# Editing a minibinder against an archaeal DUF1922 domain-containing protein

The target was a DUF1922 domain-containing protein from Archaea.

Target sequence: MAEGRPRLRGYVCTVCGKKVWAMRRPTICPACESVGVFRKTDDYRIACERKECKHNVGGQYCKLKSPGIEGDRCSDFEPRKP

Starting binder: LSFDELLRAVRNGVMRARMIVPVKDNEYEITVVKRFNKKKGSYEYWIIIYHKKDGEYFVPVRSSSMDAINFLIEFYDGLMNQ

All structures here were modeled, and all binding outcomes were predicted from them rather than measured.

## Asn26→Asp, Val59→Met and Pro60→Phe

This variant was a far better predicted binder than the starting design and became the baseline. On the binder's fourth strand, Met59 kept valine's backbone hydrogen bonding with target Trp21 and its contact with Val20, while also reaching Pro26. Pro60 had made no lasting contact, but Phe60 settled against the target's Leu8 and Tyr61. Position 26 stayed off the interface. The added hydrophobic packing probably helped, though the edits could not be credited separately.

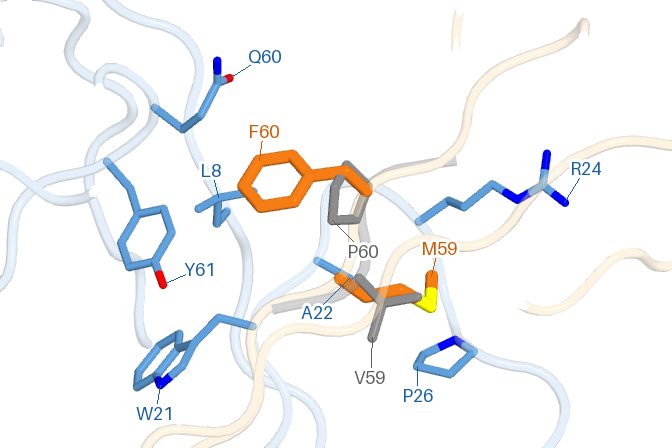
Val59→Met and Pro60→Phe near target Leu8, Trp21, Pro26 and Tyr61, with old side chains gray, new ones orange and target residues blue. These views use one predicted model apiece and draw its polar contacts as dashes; the text follows the consensus of the predictions, so the two can differ.

## Tyr57→Leu, Phe58→Met and Phe60→Gln

The calculation strongly disfavored this combination. In the baseline, these fourth-strand aromatics had covered much of the site: Tyr57 lay against target Lys18, Val20, Pro30 and Ala31, Phe58 against Leu8, Trp21, Arg45 and Tyr61, and Phe60 against Leu8 and Tyr61. The variant could not be placed reliably on the target, so its contacts were unknown. Losing the rings together plausibly removed too much packing surface.

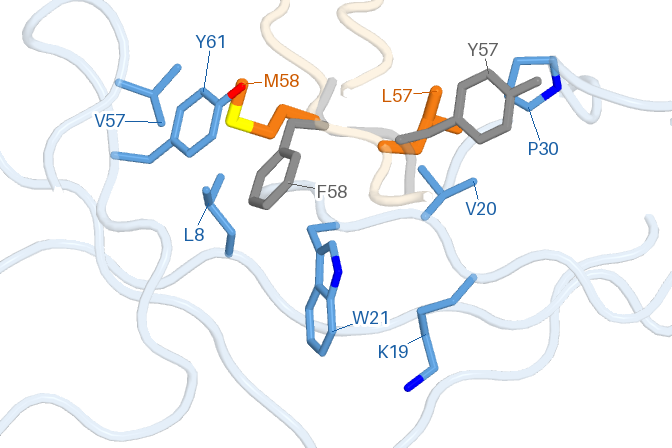
Tyr57→Leu and Phe58→Met overlaid on the baseline pose, near target Leu8, Val20, Trp21, Pro30 and Tyr61.

## Glu44→Gln and Phe75→Trp

The prediction was essentially unchanged, and the baseline stayed. Neutral Gln44, on the third strand, gave up the salt bridge to target Arg24. On the second helix, Phe75 had touched the target's Val57, Gly58, Gln60 and Tyr61, whereas Trp75 retained only Gly58. A new salt bridge from binder Glu74 to target Lys51 may have offset these losses.

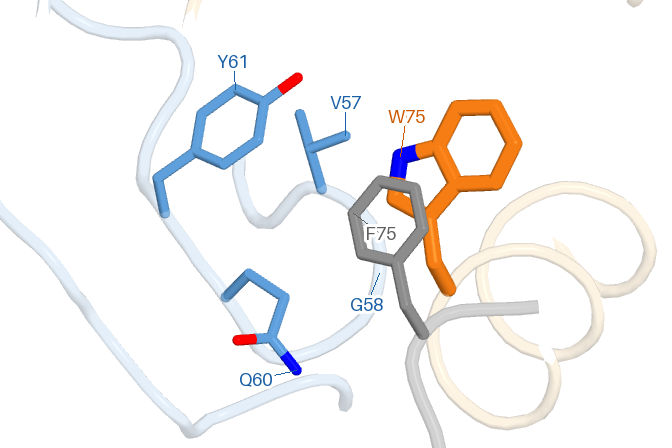
Phe75→Trp beside target Val57, Gly58, Gln60 and Tyr61.

## Val14→Lys and Ile20→Pro

This pair came out ahead in the prediction and was carried forward. Neither position, in a binder loop and the first strand respectively, touched the target consistently before or after. The contacts did not explain the gain.

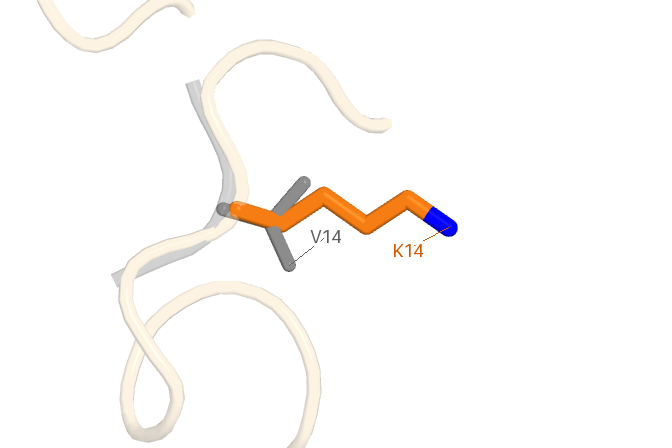
Val14→Lys, with no target residue close enough to be drawn.

## Phe60→Leu

With this edit alone, the binder was predicted to bind far more weakly. Phenylalanine had rested on target Leu8 and Tyr61, while leucine held no persistent contact. Hydrophobicity was apparently not enough, and the site seemed to need the ring's reach and flat face.

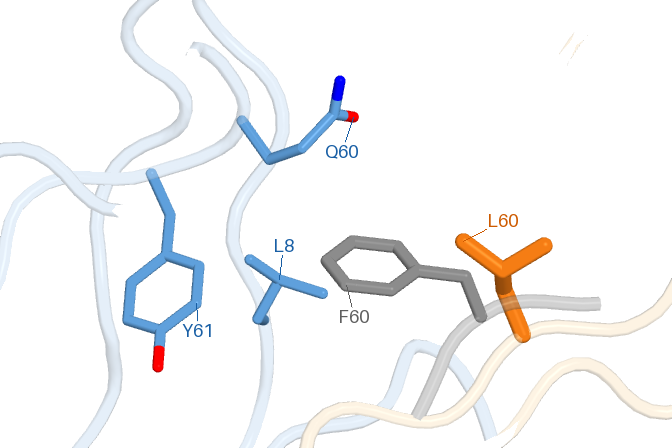
Phe60→Leu near target Leu8, Gln60 and Tyr61.

## Glu56→Ile, Phe60→Ile and Phe71→Thr

The result was a poorer predicted binder. Ile56 still touched target Trp21 but could not make glutamate's hydrogen bond to it. Ile60 met the target's Met23 and Gln60 instead of Leu8 and Tyr61, and the smaller Thr71, on the second helix, only grazed target Gln60, where phenylalanine had packed. New backbone hydrogen bonds to target Lys18 and Met23 apparently did not compensate.

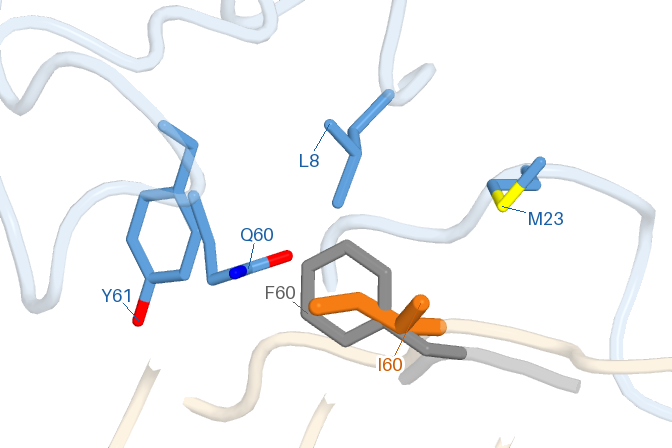
Phe60→Ile among target Leu8, Met23, Gln60 and Tyr61.

## Phe3→Leu and Asp4→Asn

The calculation favored these edits, and they joined the baseline. Both lay on the binder's first helix, without steady target contact in either form. The salt bridge from binder Asp77 to target Lys51 disappeared, so the interface offered no evident reason for the improvement.

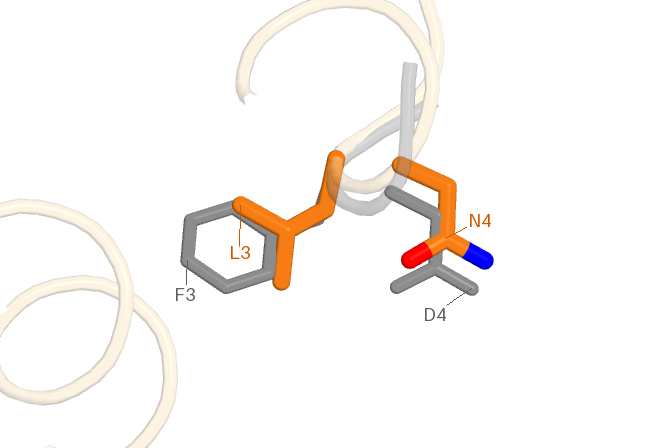
Phe3→Leu and Asp4→Asn, with no target residue close enough to be drawn.

## Phe71→Lys, Glu74→Val and Leu79→Phe

This second-helix variant fell far behind in the prediction. Lys71 replaced ring packing on target Gln60 with a hydrogen bond, Val74 remained marginal like the glutamate before it, and Phe79 pressed more fully on target Val57 and Gly58 than leucine had. Elsewhere, binder Trp46 moved from target Arg24 and Pro26 to Thr27, and binder Glu56 lost a salt bridge to Arg45. The edits may have disturbed the wider fit.

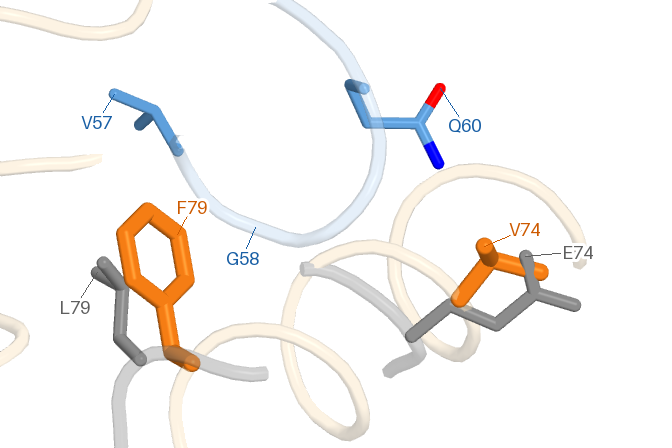
Leu79→Phe and Glu74→Val near target Val57, Gly58 and Gln60.

## Leu79→Ala

Shortening this helix residue gave weaker predicted binding. Leucine had only brushed target Val57 and Gly58, and alanine brushed just Gly58. That small difference hardly explained the result, although leucine may also have supported the binder's own packing.

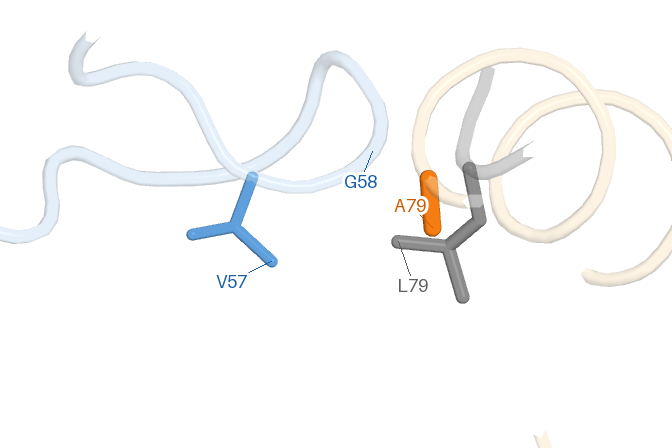
Leu79→Ala beside target Val57 and Gly58.

## Phe75→Trp

On its own, in the updated baseline, tryptophan was disfavored by the calculation. It touched target Val57, Gly58 and Gln60, just as phenylalanine had, so the contacts left the decline unexplained. In neither variant containing it had the larger ring brought a predicted advantage.

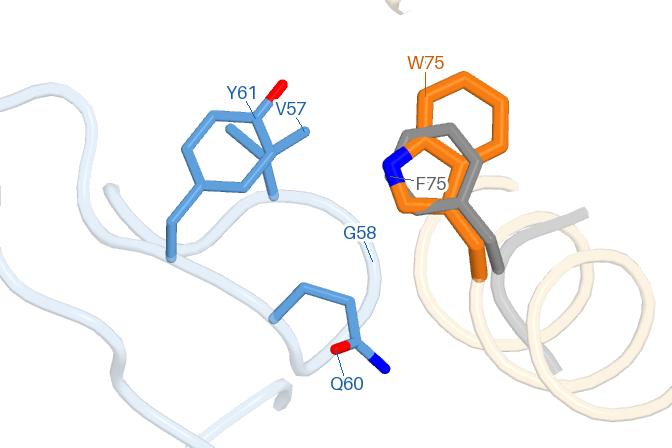
Phe75→Trp near target Val57, Gly58, Gln60 and Tyr61.

## Glu44→Lys and Glu56→Asn

This variant was predicted to bind more weakly. The binder lost the salt bridges from Glu44 to target Arg24 and from Glu56 to Arg45. Lys44 found no stable partner, while Asn56 packed and hydrogen-bonded with target Trp21. Removing acids opposite arginines was a plausible cost, but the earlier neutral result with Gln44 cautioned against calling the Arg24 bridge essential.

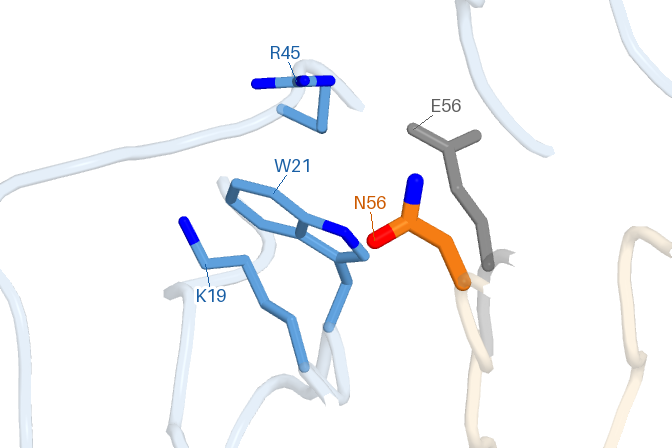
Glu56→Asn near target Lys19, Trp21 and Arg45.

## Gly78→Asp

Aspartate at this second-helix position made a poorer predicted binder. Glycine had scarcely reached target Lys51 and Gly58. Asp78 packed against both, hydrogen-bonded to the Gly58 backbone and formed a salt bridge with target Arg80. These gains did not account for the outcome; crowding or the cost of stripping water from the carboxylate may have outweighed them.

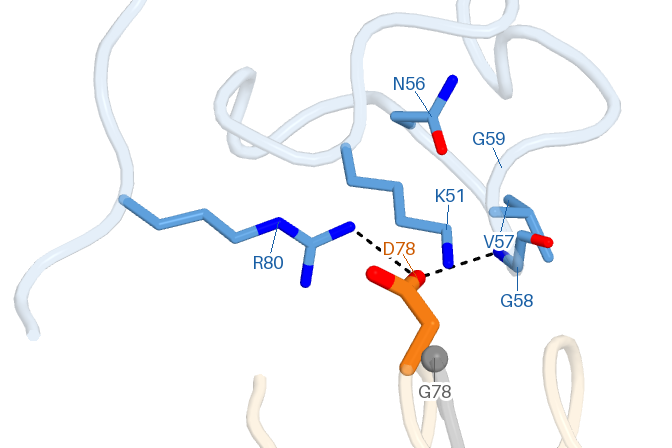
Gly78→Asp near target Lys51, Gly58 and Arg80.

## Arg35→Glu

This charge reversal on the second strand was predicted to bind more tightly and became the baseline. Arginine had leaned on target Ile28, whereas glutamate packed against Thr27 and hydrogen-bonded to it. A close approach between binder Lys40 and the like-charged target Arg24 also vanished. An acid probably suited this target loop, which carries Arg24 and Arg25, better than another positive charge.

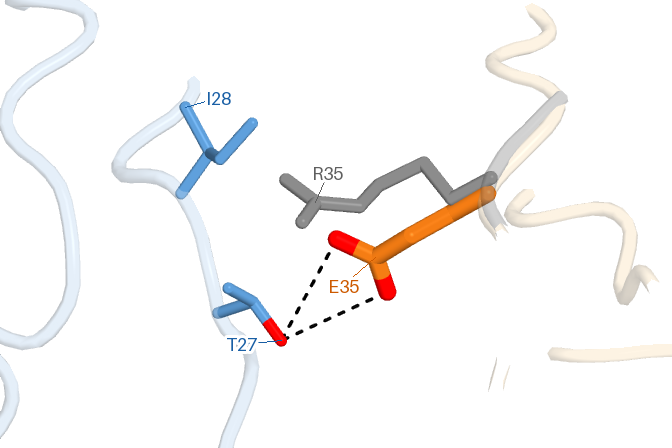
Arg35→Glu beside target Thr27 and Ile28.

## Pro22→Lys, Met59→Tyr and Phe60→Tyr

Together these made a much poorer predicted binder. Position 22, on the first strand, stayed clear of the target. Tyr59 gained target Ala22 and backbone bonding to Met23 but lost methionine's contact with Pro30. Tyr60 kept Leu8 while trading the target's Gln60 and Tyr61 for Met23. Binder Ile48 also left target Pro30, and binder Tyr57 left Ala31, suggesting that the bulkier side chains had shifted the strand.

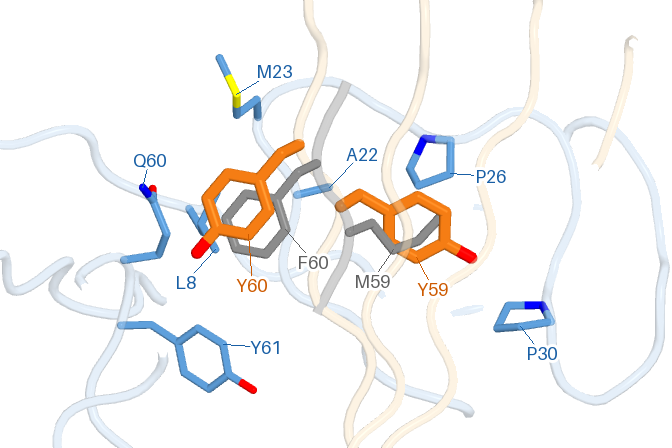
Met59→Tyr and Phe60→Tyr near target Leu8, Met23, Pro26, Pro30 and Tyr61.

## Phe58→Gln and Gln82→Lys

Predicted binding was far weaker with this pair. Gln58 still touched target Leu8 and Tyr61, even hydrogen-bonding to the latter, but lacked the ring's packing on Trp21 and Arg45. At the binder's C-terminus, Lys82 lost glutamine's hydrogen bond to the target Asn56 backbone and put a positive charge beside Arg80. Lost packing and repulsion could both have contributed.

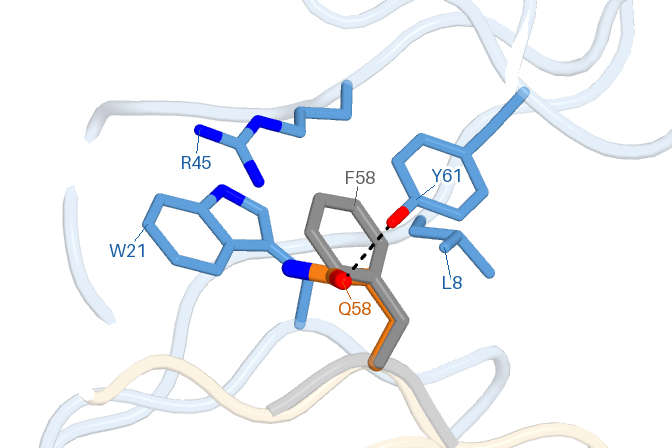
Phe58→Gln among target Leu8, Trp21, Arg45 and Tyr61.

## Phe58→Tyr

Adding a hydroxyl left the variant behind in the prediction. Tyrosine kept phenylalanine's contacts with target Leu8, Trp21, Arg45 and Tyr61, so no lost partner explained the drop. The pocket may have tolerated polar groups poorly, which would also fit the glutamine variant.

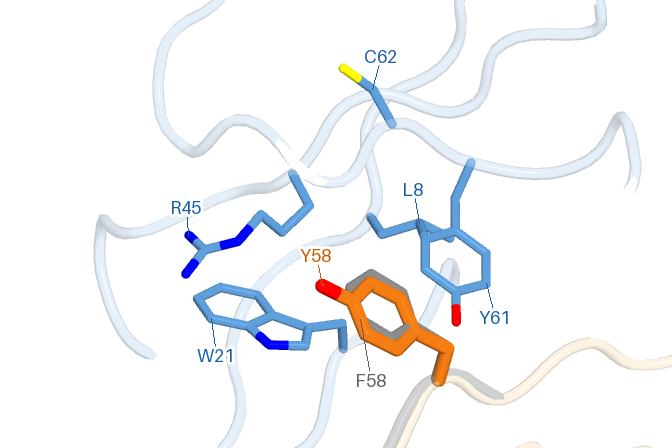
Phe58→Tyr near target Leu8, Trp21, Arg45 and Tyr61.

## Phe60→Leu

In this later baseline, the calculation again disfavored leucine heavily. This time it touched target Leu8 and Met23, but missed Gln60 and Tyr61, which phenylalanine had reached. Every modeled replacement with a reliable pose had lacked the contact with target Tyr61, suggesting that this aromatic pairing mattered.

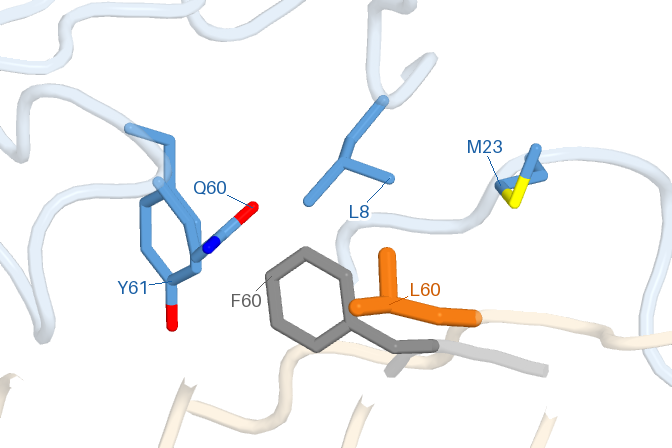
Phe60→Leu among target Leu8, Met23, Gln60 and Tyr61.

## Tyr57→Glu and Glu74→Arg

The variant was a poorer predicted binder than the baseline. Glu57 preserved the backbone pairing with target Trp21 and the contacts with Lys18 and Pro30, and added a salt bridge to Lys18, but it lost Val20 and Ala31. Position 74 remained peripheral. The new charge pair may have been an inadequate substitute for the ring's coverage, though Arg74 could have shared the cost.

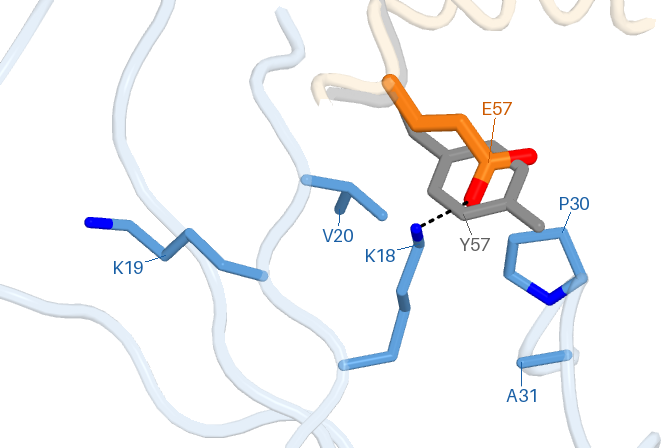
Tyr57→Glu near target Lys18, Val20, Pro30 and Ala31.

## Arg11→Lys, Glu35→Arg and Ile73→Arg

These edits came out behind in the prediction. Helix positions 11 and 73 made no lasting target contact before or after. The restored Arg35 packed on target Ile28 and, like glutamate, hydrogen-bonded to Thr27. That hinted that charge, more than the hydrogen bond, underlay glutamate's earlier advantage, although the accompanying edits blurred the comparison.

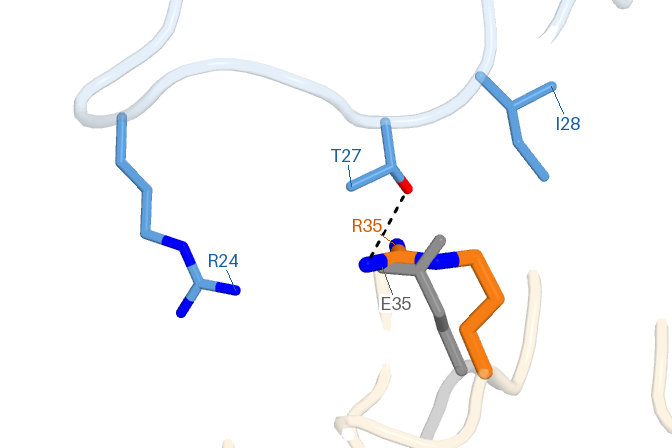
Glu35→Arg near target Arg24, Thr27 and Ile28.

## The best design and what the predictions favored

The best design was the Arg35→Glu variant, which also carried Phe3→Leu, Asp4→Asn, Val14→Lys, Ile20→Pro, Asn26→Asp, Val59→Met and Pro60→Phe. It was a far better predicted binder than the start, with a confidently modeled interface.

Final binder: LSLNELLRAVRNGKMRARMPVPVKDDEYEITVVKEFNKKKGSYEYWIIIYHKKDGEYFMFVRSSSMDAINFLIEFYDGLMNQ

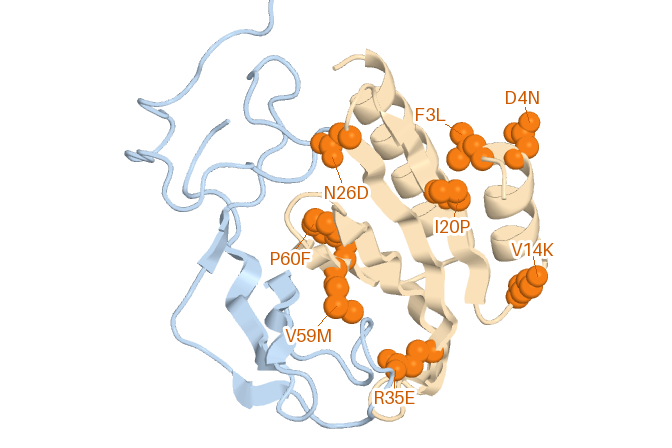
The final complex, with the target pale blue, the binder pale orange and side chains that differ from the start as orange spheres.

The predictions favored a binder strand paired with the backbone of target Trp21 and lined with large, mostly nonpolar side chains. Binder Tyr57 covered target Val20, Pro30 and Ala31, and flexible Met59 spanned Val20, Pro26 and Pro30. The clearest preferences were for phenylalanine at binder positions 58 and 60, against target Leu8 and Tyr61. Even tyrosine was disfavored at 58, and leucine was strongly disfavored at 60.

Around that core, the calculation favored glutamate at binder position 35, by target Thr27. Glu44 and Glu56 paired with target Arg24 and Arg45, though neither was tested alone. On the second helix, Phe71 and Phe75 covered the target's Val57, Gly58 and Gln60, and Gly78 and Leu79 fared better than their replacements.

The changes to avoid, by these predictions, were replacing the strand's aromatics, enlarging Phe75, putting aspartate at 78 and, less certainly, placing positive charges near the target's arginines. Extra hydrogen bonds or salt bridges did not rescue variants that gave up aromatic packing.